# Nanobody substitutions against PqqD

A tyrosine, the only one in the target sequence, lies in a helical part of this site on PqqD, a pyrroloquinoline quinone biosynthesis protein from Pseudomonadota. The binder was a nanobody (VHH), numbered here sequentially along its chain rather than by an antibody scheme. All structures and changes in binding below were predicted, not measured.

Target: MIGPDARPMLAKGVRLREDRVRGGHNLLAPEHVLRVNASSAAILALCDGARGIDEIAEILASTYQGERERIAQDVRALLADLMARRLVET

Starting nanobody: QVQLQESGGGLVQAGGSLRLSCAASGTISSFVHLGWYRQAPGKERELVAGIIGGIVIIYADSVKSRFTISRDNAKNTVYLQMNSLKPEDTAVYYCAAYDSSRGRKLYWGQGTQVTVSS

Predicted structure:
Amino acid sequence: MIGPDARPMLAKGVRLREDRVRGGHNLLAPEHVLRVNASSAAILALCDGARGIDEIAEILASTYQGERERIAQDVRALLADLMARRLVET
Amino acid sequence: QVQLQESGGGLVQAGGSLRLSCAASGTISSFVHLGWYRQAPGKERELVAGIIGGIVIIYADSVKSRFTISRDNAKNTVYLQMNSLKPEDTAVYYCAAYDSSRGRKLYWGQGTQVTVSS
């Protein structure tokens, strides 16, 4: 469970990069490449260790003019998955 | 506080181009979201293009490949290059910026009118 004070960041050696050939974004890890959709890329762009889940959701709700609590749920779900894959740390 | 001022709007024929500029007070490298929105009469404001976290660029499907968002940190300015304009692009275009270092607020410009005639 991700605590309220967590400040998520990409794990060491993991990078978010635009795919200029196919469009979209990839999460590049030492052992593999994971393609991510637009909403996931937006979340991960804000995962730099500088802000918590609440602020990430606030920024995305402002950007997409969406419901903050629903976006927070989506952020937590994505980050839980990527933490299990050791692609995101807190 | 942050102030945003759009410019570059106007009347253009379909197929034409415009470049919108948004001058920001302060350094735009500190903004976590820089974006362009538009609102046509009778419609809700919609996201057109954005730069998220300084590295992820997003576009609305309706403008993809025709519009390009960019920024110039030295001039504190974000741009929207609009090519192959269509009458349905007619709207007031707004610049927006989110600054987590200055009170976690989303700041809006006053808007610039773009009118595309057929």

The tyrosine, target Tyr64, rested against binder Leu47 and Ile58. CDR2 covered a largely nonpolar patch formed by target Ala41, Ala42, Ala45 and Leu46. CDR1 lay on target Ile59 and Thr63, while CDR3 faced the acidic target residues Asp54, Glu55 and Glu58.

Each trial was made on, and compared with, the template: the best design up to that point, initially the starting nanobody. Substitutions always refer to the binder.

## The alanine patch and the acidic helix

Trial 1 combined Ile55Met in CDR2 with Ser100Tyr in CDR3. I'd call the pair a loser for predicted binding. Methionine lay on target Ala45 as isoleucine had, and the tyrosine leaned on target Glu55, which serine had only grazed. Elsewhere, binder Ile52 reached target Thr63, but binder Tyr37 and Leu106 stopped packing against target Thr63 and Ser62, respectively. The extra bulk may have shifted the nanobody on the helix.

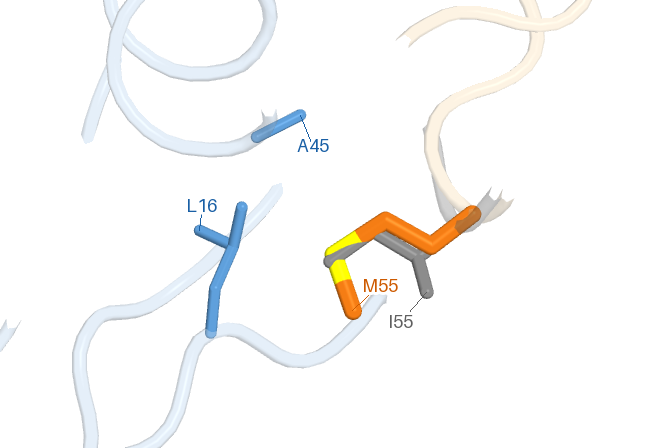
Ile55Met beside target Leu16 and Ala45, with the old side chain gray, the new one orange and target residues blue, as in all close-ups. Each close-up shows one of several predicted models, with close polar atoms joined by dashes; the description keeps to bonds found in a majority of the models.

In trial 2, the variant with Ile55Phe and Tyr98Asn showed poorer predicted binding. Phenylalanine kept target Ala45 and extended to target Leu16. In CDR3, Tyr98 had hydrogen-bonded to target Glu58 and rested on both it and Ile59, whereas asparagine made no lasting contact. Losing that ring is a plausible cause, although the substitutions were not tested apart.

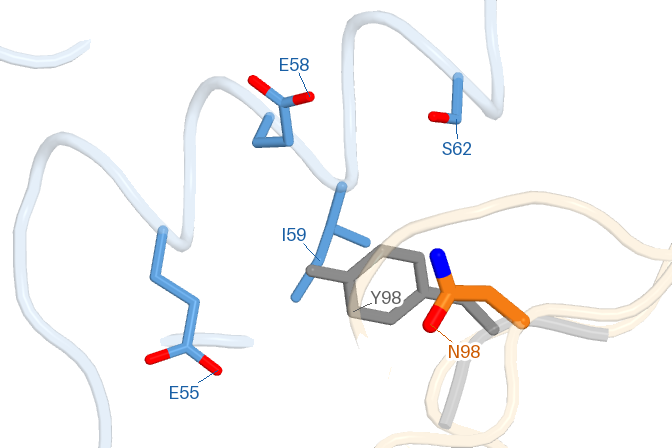
Tyr98Asn with target Glu55, Glu58, Ile59 and Ser62.

In trial 3, Gly53Ser and Arg104Lys made the nanobody a roughly equivalent binder in the prediction, and the template was retained. Where the CDR2 glycine had hardly met the target, serine lay against target Ala45 and hydrogen-bonded to its backbone. Lysine in CDR3 traded arginine's salt bridges to target Asp54 and Glu58 for one to Glu55. Binder Ile55 left target Ala45, and binder Tyr98 lost its hydrogen bond, so gains and losses may have cancelled.

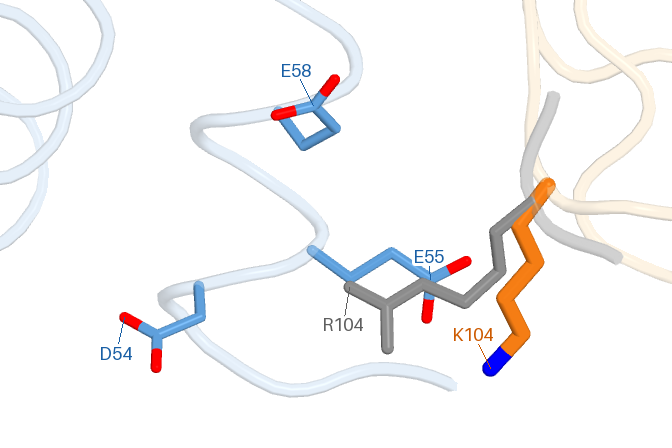
Arg104Lys with target Asp54, Glu55 and Glu58.

Trial 4 paired Ile52Tyr with Tyr98Pro, and the variant's predicted binding fell far short of the template's. No reliable bound arrangement emerged, so there were no new contacts to read. Ile52 in CDR2 had sat on target Ala42 and Leu46, where a tyrosine might be too large. Proline removed the ring at 98 and could also have distorted CDR3.

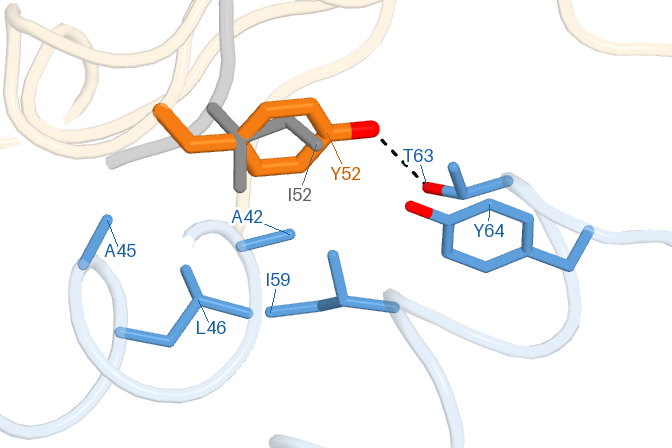
Ile52Tyr with target Ala42, Ala45, Leu46, Ile59, Thr63 and Tyr64.

Trial 5 made Ile52Gln and Ile55Val, which I'd count a loss for modelled binding. Glutamine still covered target Ala42 and Leu46 and added Ala45, but it put a polar amide on a nonpolar surface, probably at a cost in shed water. The shorter valine only brushed target Ala45. Binder Ser100 gained a hydrogen bond to target Arg51, while binder Tyr37, Tyr98 and Leu106 each gave up contact.

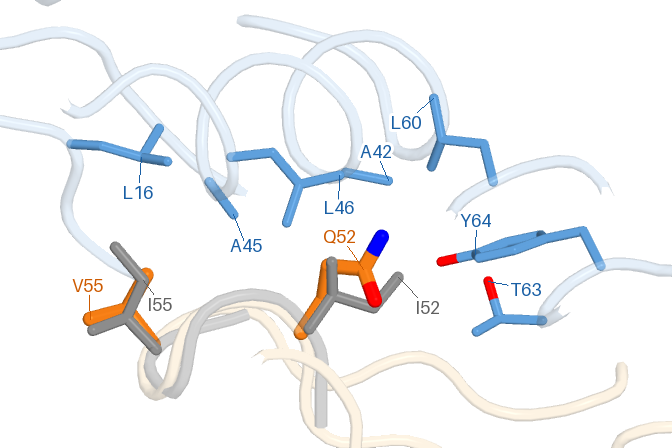
Ile52Gln and Ile55Val with target Leu16, Ala42, Ala45, Leu46, Leu60, Thr63 and Tyr64.

The Ile52Asn variant of trial 6 showed much poorer predicted binding. The model could no longer place the nanobody with confidence. This single substitution isolated position 52, and it suggests that target Ala42 and Leu46 need a hydrocarbon partner that a short, polar side chain cannot replace.

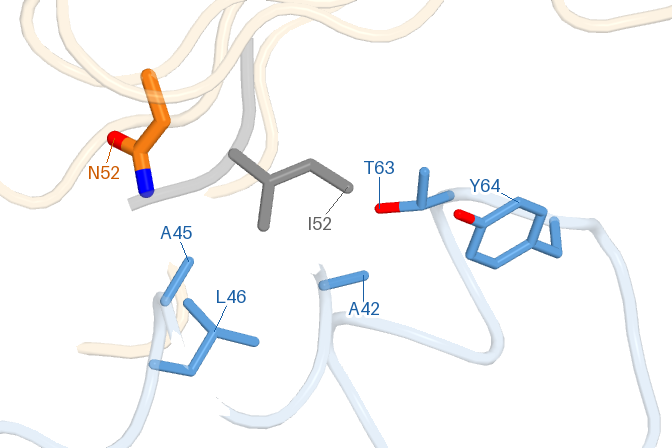
Ile52Asn, laid onto the template's pose, with target Ala42, Ala45, Leu46, Thr63 and Tyr64.

## Around target Ile59

In trial 7, Val32Ile in CDR1 gave an essentially equivalent binder in the prediction and was not carried forward. Isoleucine kept valine's contact with target Ile59 and also reached target Arg51. The position apparently had room for another carbon but drew no clear benefit from it.

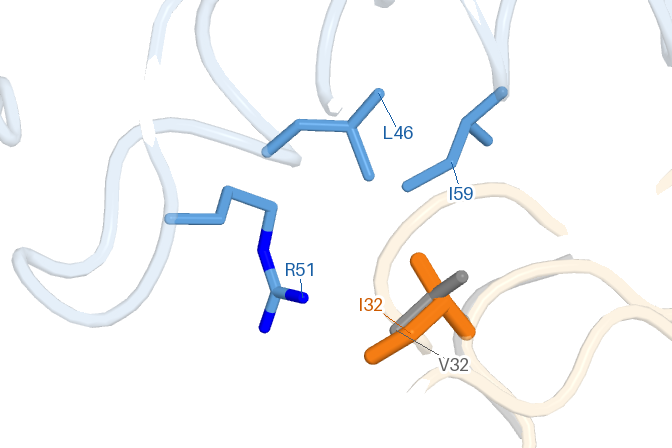
Val32Ile with target Leu46, Arg51 and Ile59.

With Val32Thr and Tyr98Ser in trial 8, computed binding underperformed the template by a wide margin. No dependable complex was found. Both original side chains had rested on target Ile59, so small hydroxyl-bearing replacements may have stripped away much of its nonpolar cover. The trial could not divide the blame between them.

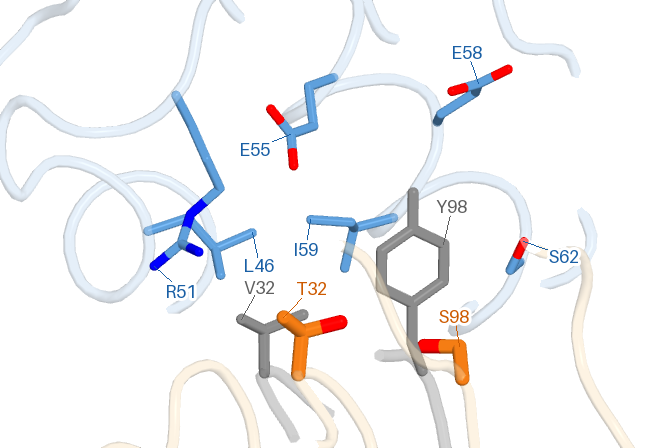
Val32Thr and Tyr98Ser with target Leu46, Arg51, Glu55, Glu58, Ile59 and Ser62.

Trial 9 was Arg104Leu, which I'd call a loser for expected binding. Leucine lay across target Glu55, Glu58 and Ile59 but could not form arginine's salt bridges. Binder Tyr98 also lost its hydrogen bond, and binder Tyr37 and Leu106 no longer packed on target Thr63 and Ser62. On this template, the new nonpolar contact apparently did not repay those losses.

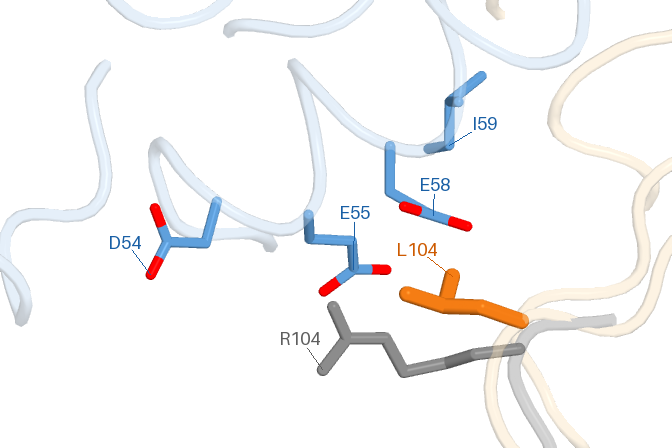
Arg104Leu with target Asp54, Glu55, Glu58 and Ile59.

## The alanine patch and the helix around target Thr63

In trial 10, the variant carrying Ile52Pro and Ile55Leu showed weaker predicted binding. Position 52 moved from target Ala42 and Leu46 to Leu60 and Thr63, and position 55 from target Ala45 to Leu16 and His25. Binder Leu34 and Tyr37 made new contacts with target Ser62, but binder His33 came off target Thr63 and binder Leu47 off target Tyr64. The interface seems to have slid into a poorer fit.

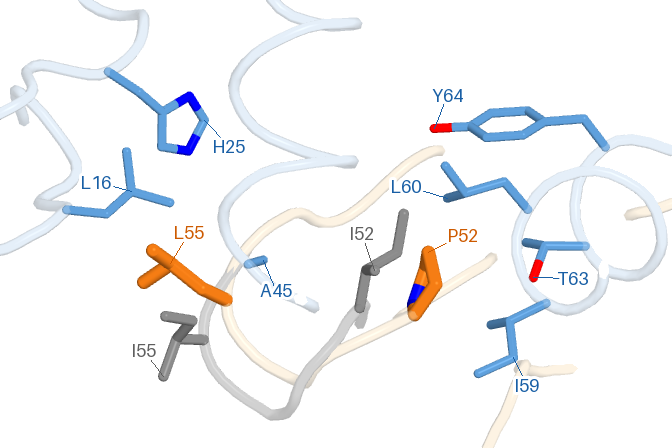
Ile52Pro and Ile55Leu with target Leu16, His25, Ala45, Ile59, Leu60, Thr63 and Tyr64.

Trial 11 joined Val32Ile to Leu106Val, which left the nanobody about as good a binder in the model, so the template stood. Ile32 added target Leu46 and Arg51 to the Ile59 contact, while the valine in CDR3 scarcely reached target Ser62. Since Val32Ile alone had been neutral, leucine's contact with that serine probably contributed little.

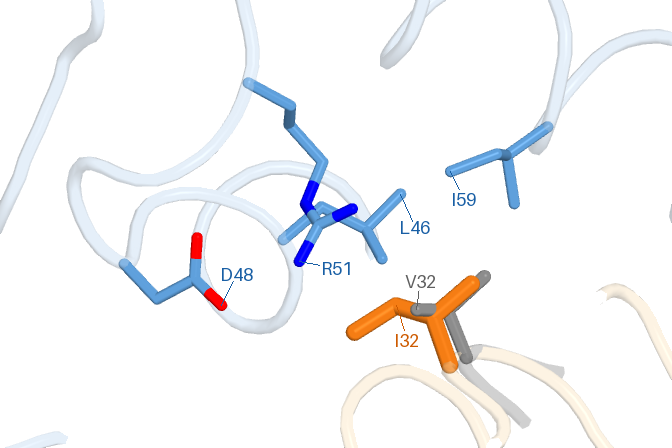
Val32Ile with target Leu46, Asp48, Arg51 and Ile59.

In trial 12, the His33Phe variant's predicted binding outperformed the template's, and it became the new template. This CDR1 position lay against target Thr63 both before and after. A larger, nonpolar ring may suit the threonine's methyl group better, though the contacts alone do not explain the gain. It came even though binder Tyr37 stopped packing on that threonine and binder Tyr98 lost its hydrogen bond to target Glu58.

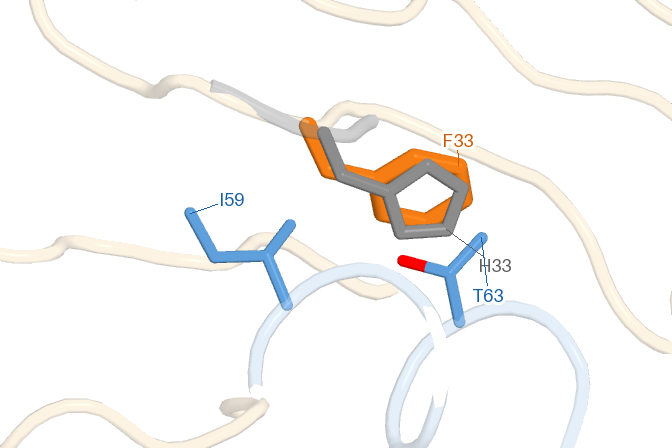
His33Phe with target Ile59 and Thr63.

Trial 13 tested Val56Ile in CDR2, and I'd call it a step down in predicted binding. Isoleucine retained valine's contacts with target His25, Ala41 and Ala45 and added Leu16. Nothing visible was lost, so the cause is unclear, although the extra carbon may have crowded a snug spot.

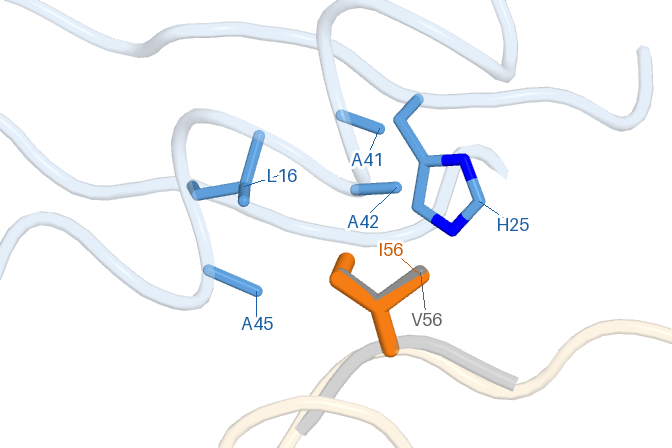
Val56Ile with target Leu16, His25, Ala41, Ala42 and Ala45.

## The CDR3 edge and the rim at target Arg51

The Leu106Arg variant of trial 14 showed better predicted binding and took over as the template. Leucine had simply rested on target Ser62, whereas arginine also hydrogen-bonded to target Ser62 and Thr63. A long hydrogen-bond donor plausibly suits this polar stretch near the acidic residues. Binder Ser100 also gained a hydrogen bond to target Arg51, while binder Tyr98 drew away from target Ser62.

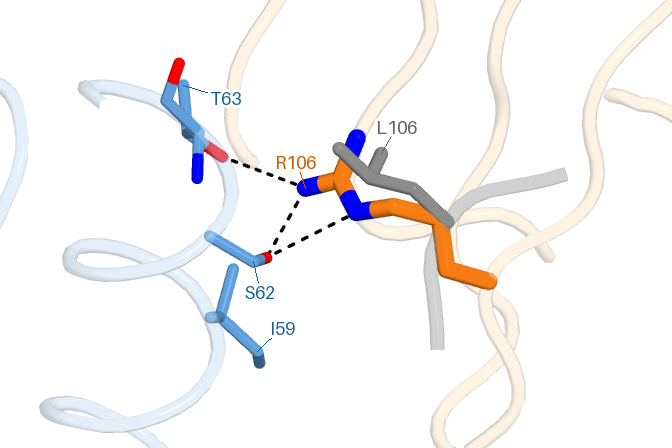
Leu106Arg with target Ile59, Ser62 and Thr63.

In trial 15, Val32Pro and Arg104Val made the nanobody a better binder in the prediction, and both were carried forward. Proline kept target Ile59 and added Arg51. Arg104 had been salt-bridged to target Glu58 but also lay near the like charge of target Arg68. Valine removed both interactions and settled on target Glu55, Glu58 and Ile59. Binder Tyr37 and Tyr98 gained hydrogen bonds to the backbone of target Ser62, while Tyr98 left target Ile59 and binder Arg106 lost its bond to target Thr63.

Leucine at 104 had touched the same residues and fared worse. The difference could lie in valine's smaller size, the accompanying proline, or a template that now supplied positive charge through Arg106.

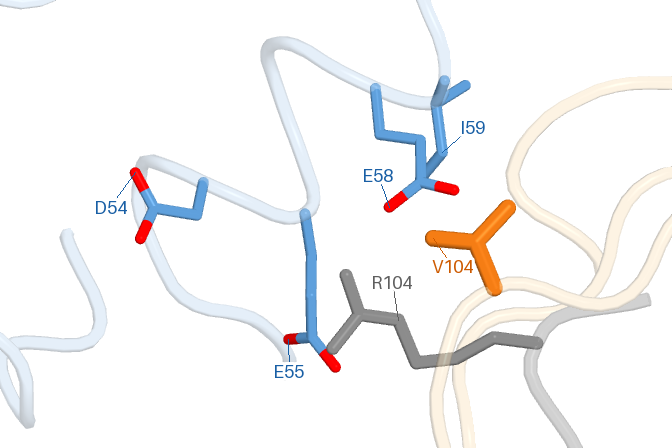
Arg104Val with target Asp54, Glu55, Glu58 and Ile59.

In trial 16, the Gly53Val variant's modelled binding underperformed the template's. Valine pressed on target Ala45 and Leu46, which glycine had only skimmed. However, binder Pro32 lost target Arg51, binder Ile52 lost target Tyr64, and binder Ile55 lost target Ala45. Serine had been tolerated here alongside Arg104Lys, so a branched side chain may have been bulky enough to prop the loop away.

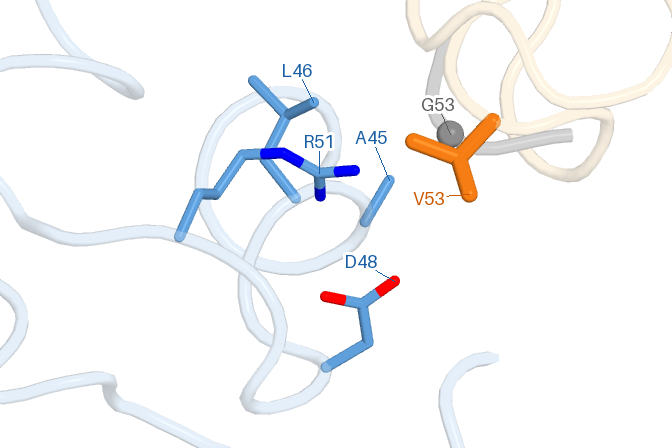
Gly53Val with target Ala45, Leu46, Asp48 and Arg51.

Trial 17 made Pro32Thr, which I'd call a heavy loser for predicted binding. Threonine stayed on target Ile59 but no longer reached Arg51. Binder Ser100 lost its hydrogen bond to that arginine, and binder Tyr98 lost its bond to the target Ser62 backbone as it returned to Ile59. Valine, isoleucine and proline had all been accommodated at 32, while both threonine variants fared very poorly, which suggests that a hydroxyl is unwelcome there.

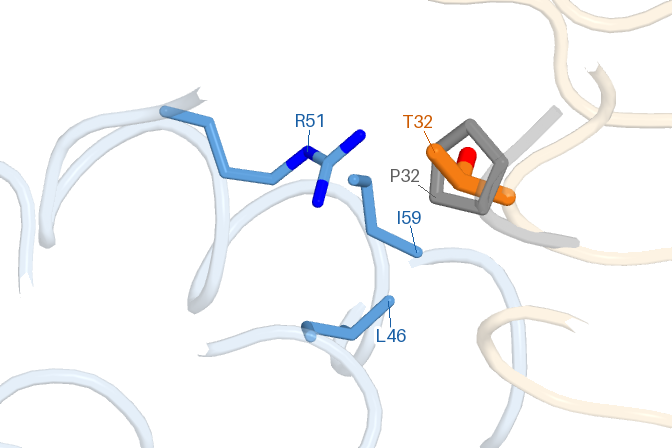
Pro32Thr with target Leu46, Arg51 and Ile59.

## The whole interface

The best design was the trial 15 variant, which differed from the start by Val32Pro, His33Phe, Arg104Val and Leu106Arg. Its predicted binding was far better than the starting nanobody's, and its interface was modelled with confidence.

Final nanobody: QVQLQESGGGLVQAGGSLRLSCAASGTISSFPFLGWYRQAPGKERELVAGIIGGIVIIYADSVKSRFTISRDNAKNTVYLQMNSLKPEDTAVYYCAAYDSSRGVKRYWGQGTQVTVSS

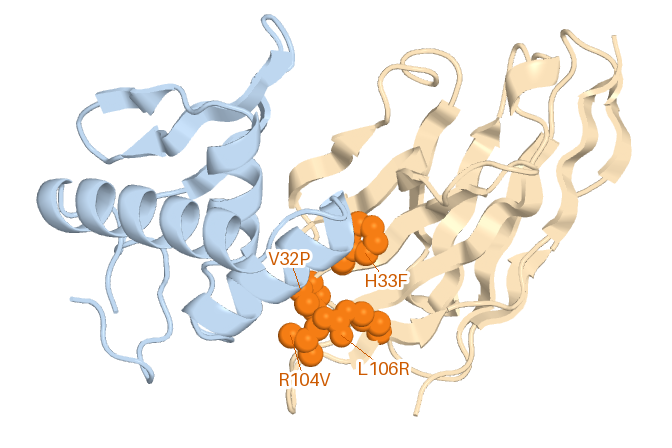
The final complex, with the target pale blue, the binder pale orange and side chains that differ from the start shown as orange spheres.

## What the target wants

The predictions favored nonpolar side chains of closely matched size over the target's nonpolar surface. In CDR2, that meant Ile52 against target Ala42, Leu46, Leu60 and Tyr64, with Val56 and a small residue at 53 beside the alanine patch. Ile55 also stayed, though it was never varied alone. In CDR1, they favored a nonpolar residue at 32 on target Ile59, proline in the best design, and phenylalanine at 33 on target Thr63.

Along the acidic helix, they favored binder Arg106, which ended up salt-bridged to target Glu58 and hydrogen-bonded to Ser62. Val104 was favored in combination with Pro32. Binder Tyr98 is best kept, since every variant replacing it was predicted to bind worse, although each carried a second substitution. Framework Tyr37 and Arg45 held the target backbone at Ser62, Thr63 and Gln65, and framework Leu47 joined CDR2 Ile58 on target Tyr64, but none of these was varied.

The predictions argued against polar side chains at binder position 52, threonine at 32, valine at 53 and isoleucine at 56. A substitution that touched more of the target was often no better, especially when its neighbors lost their own contacts.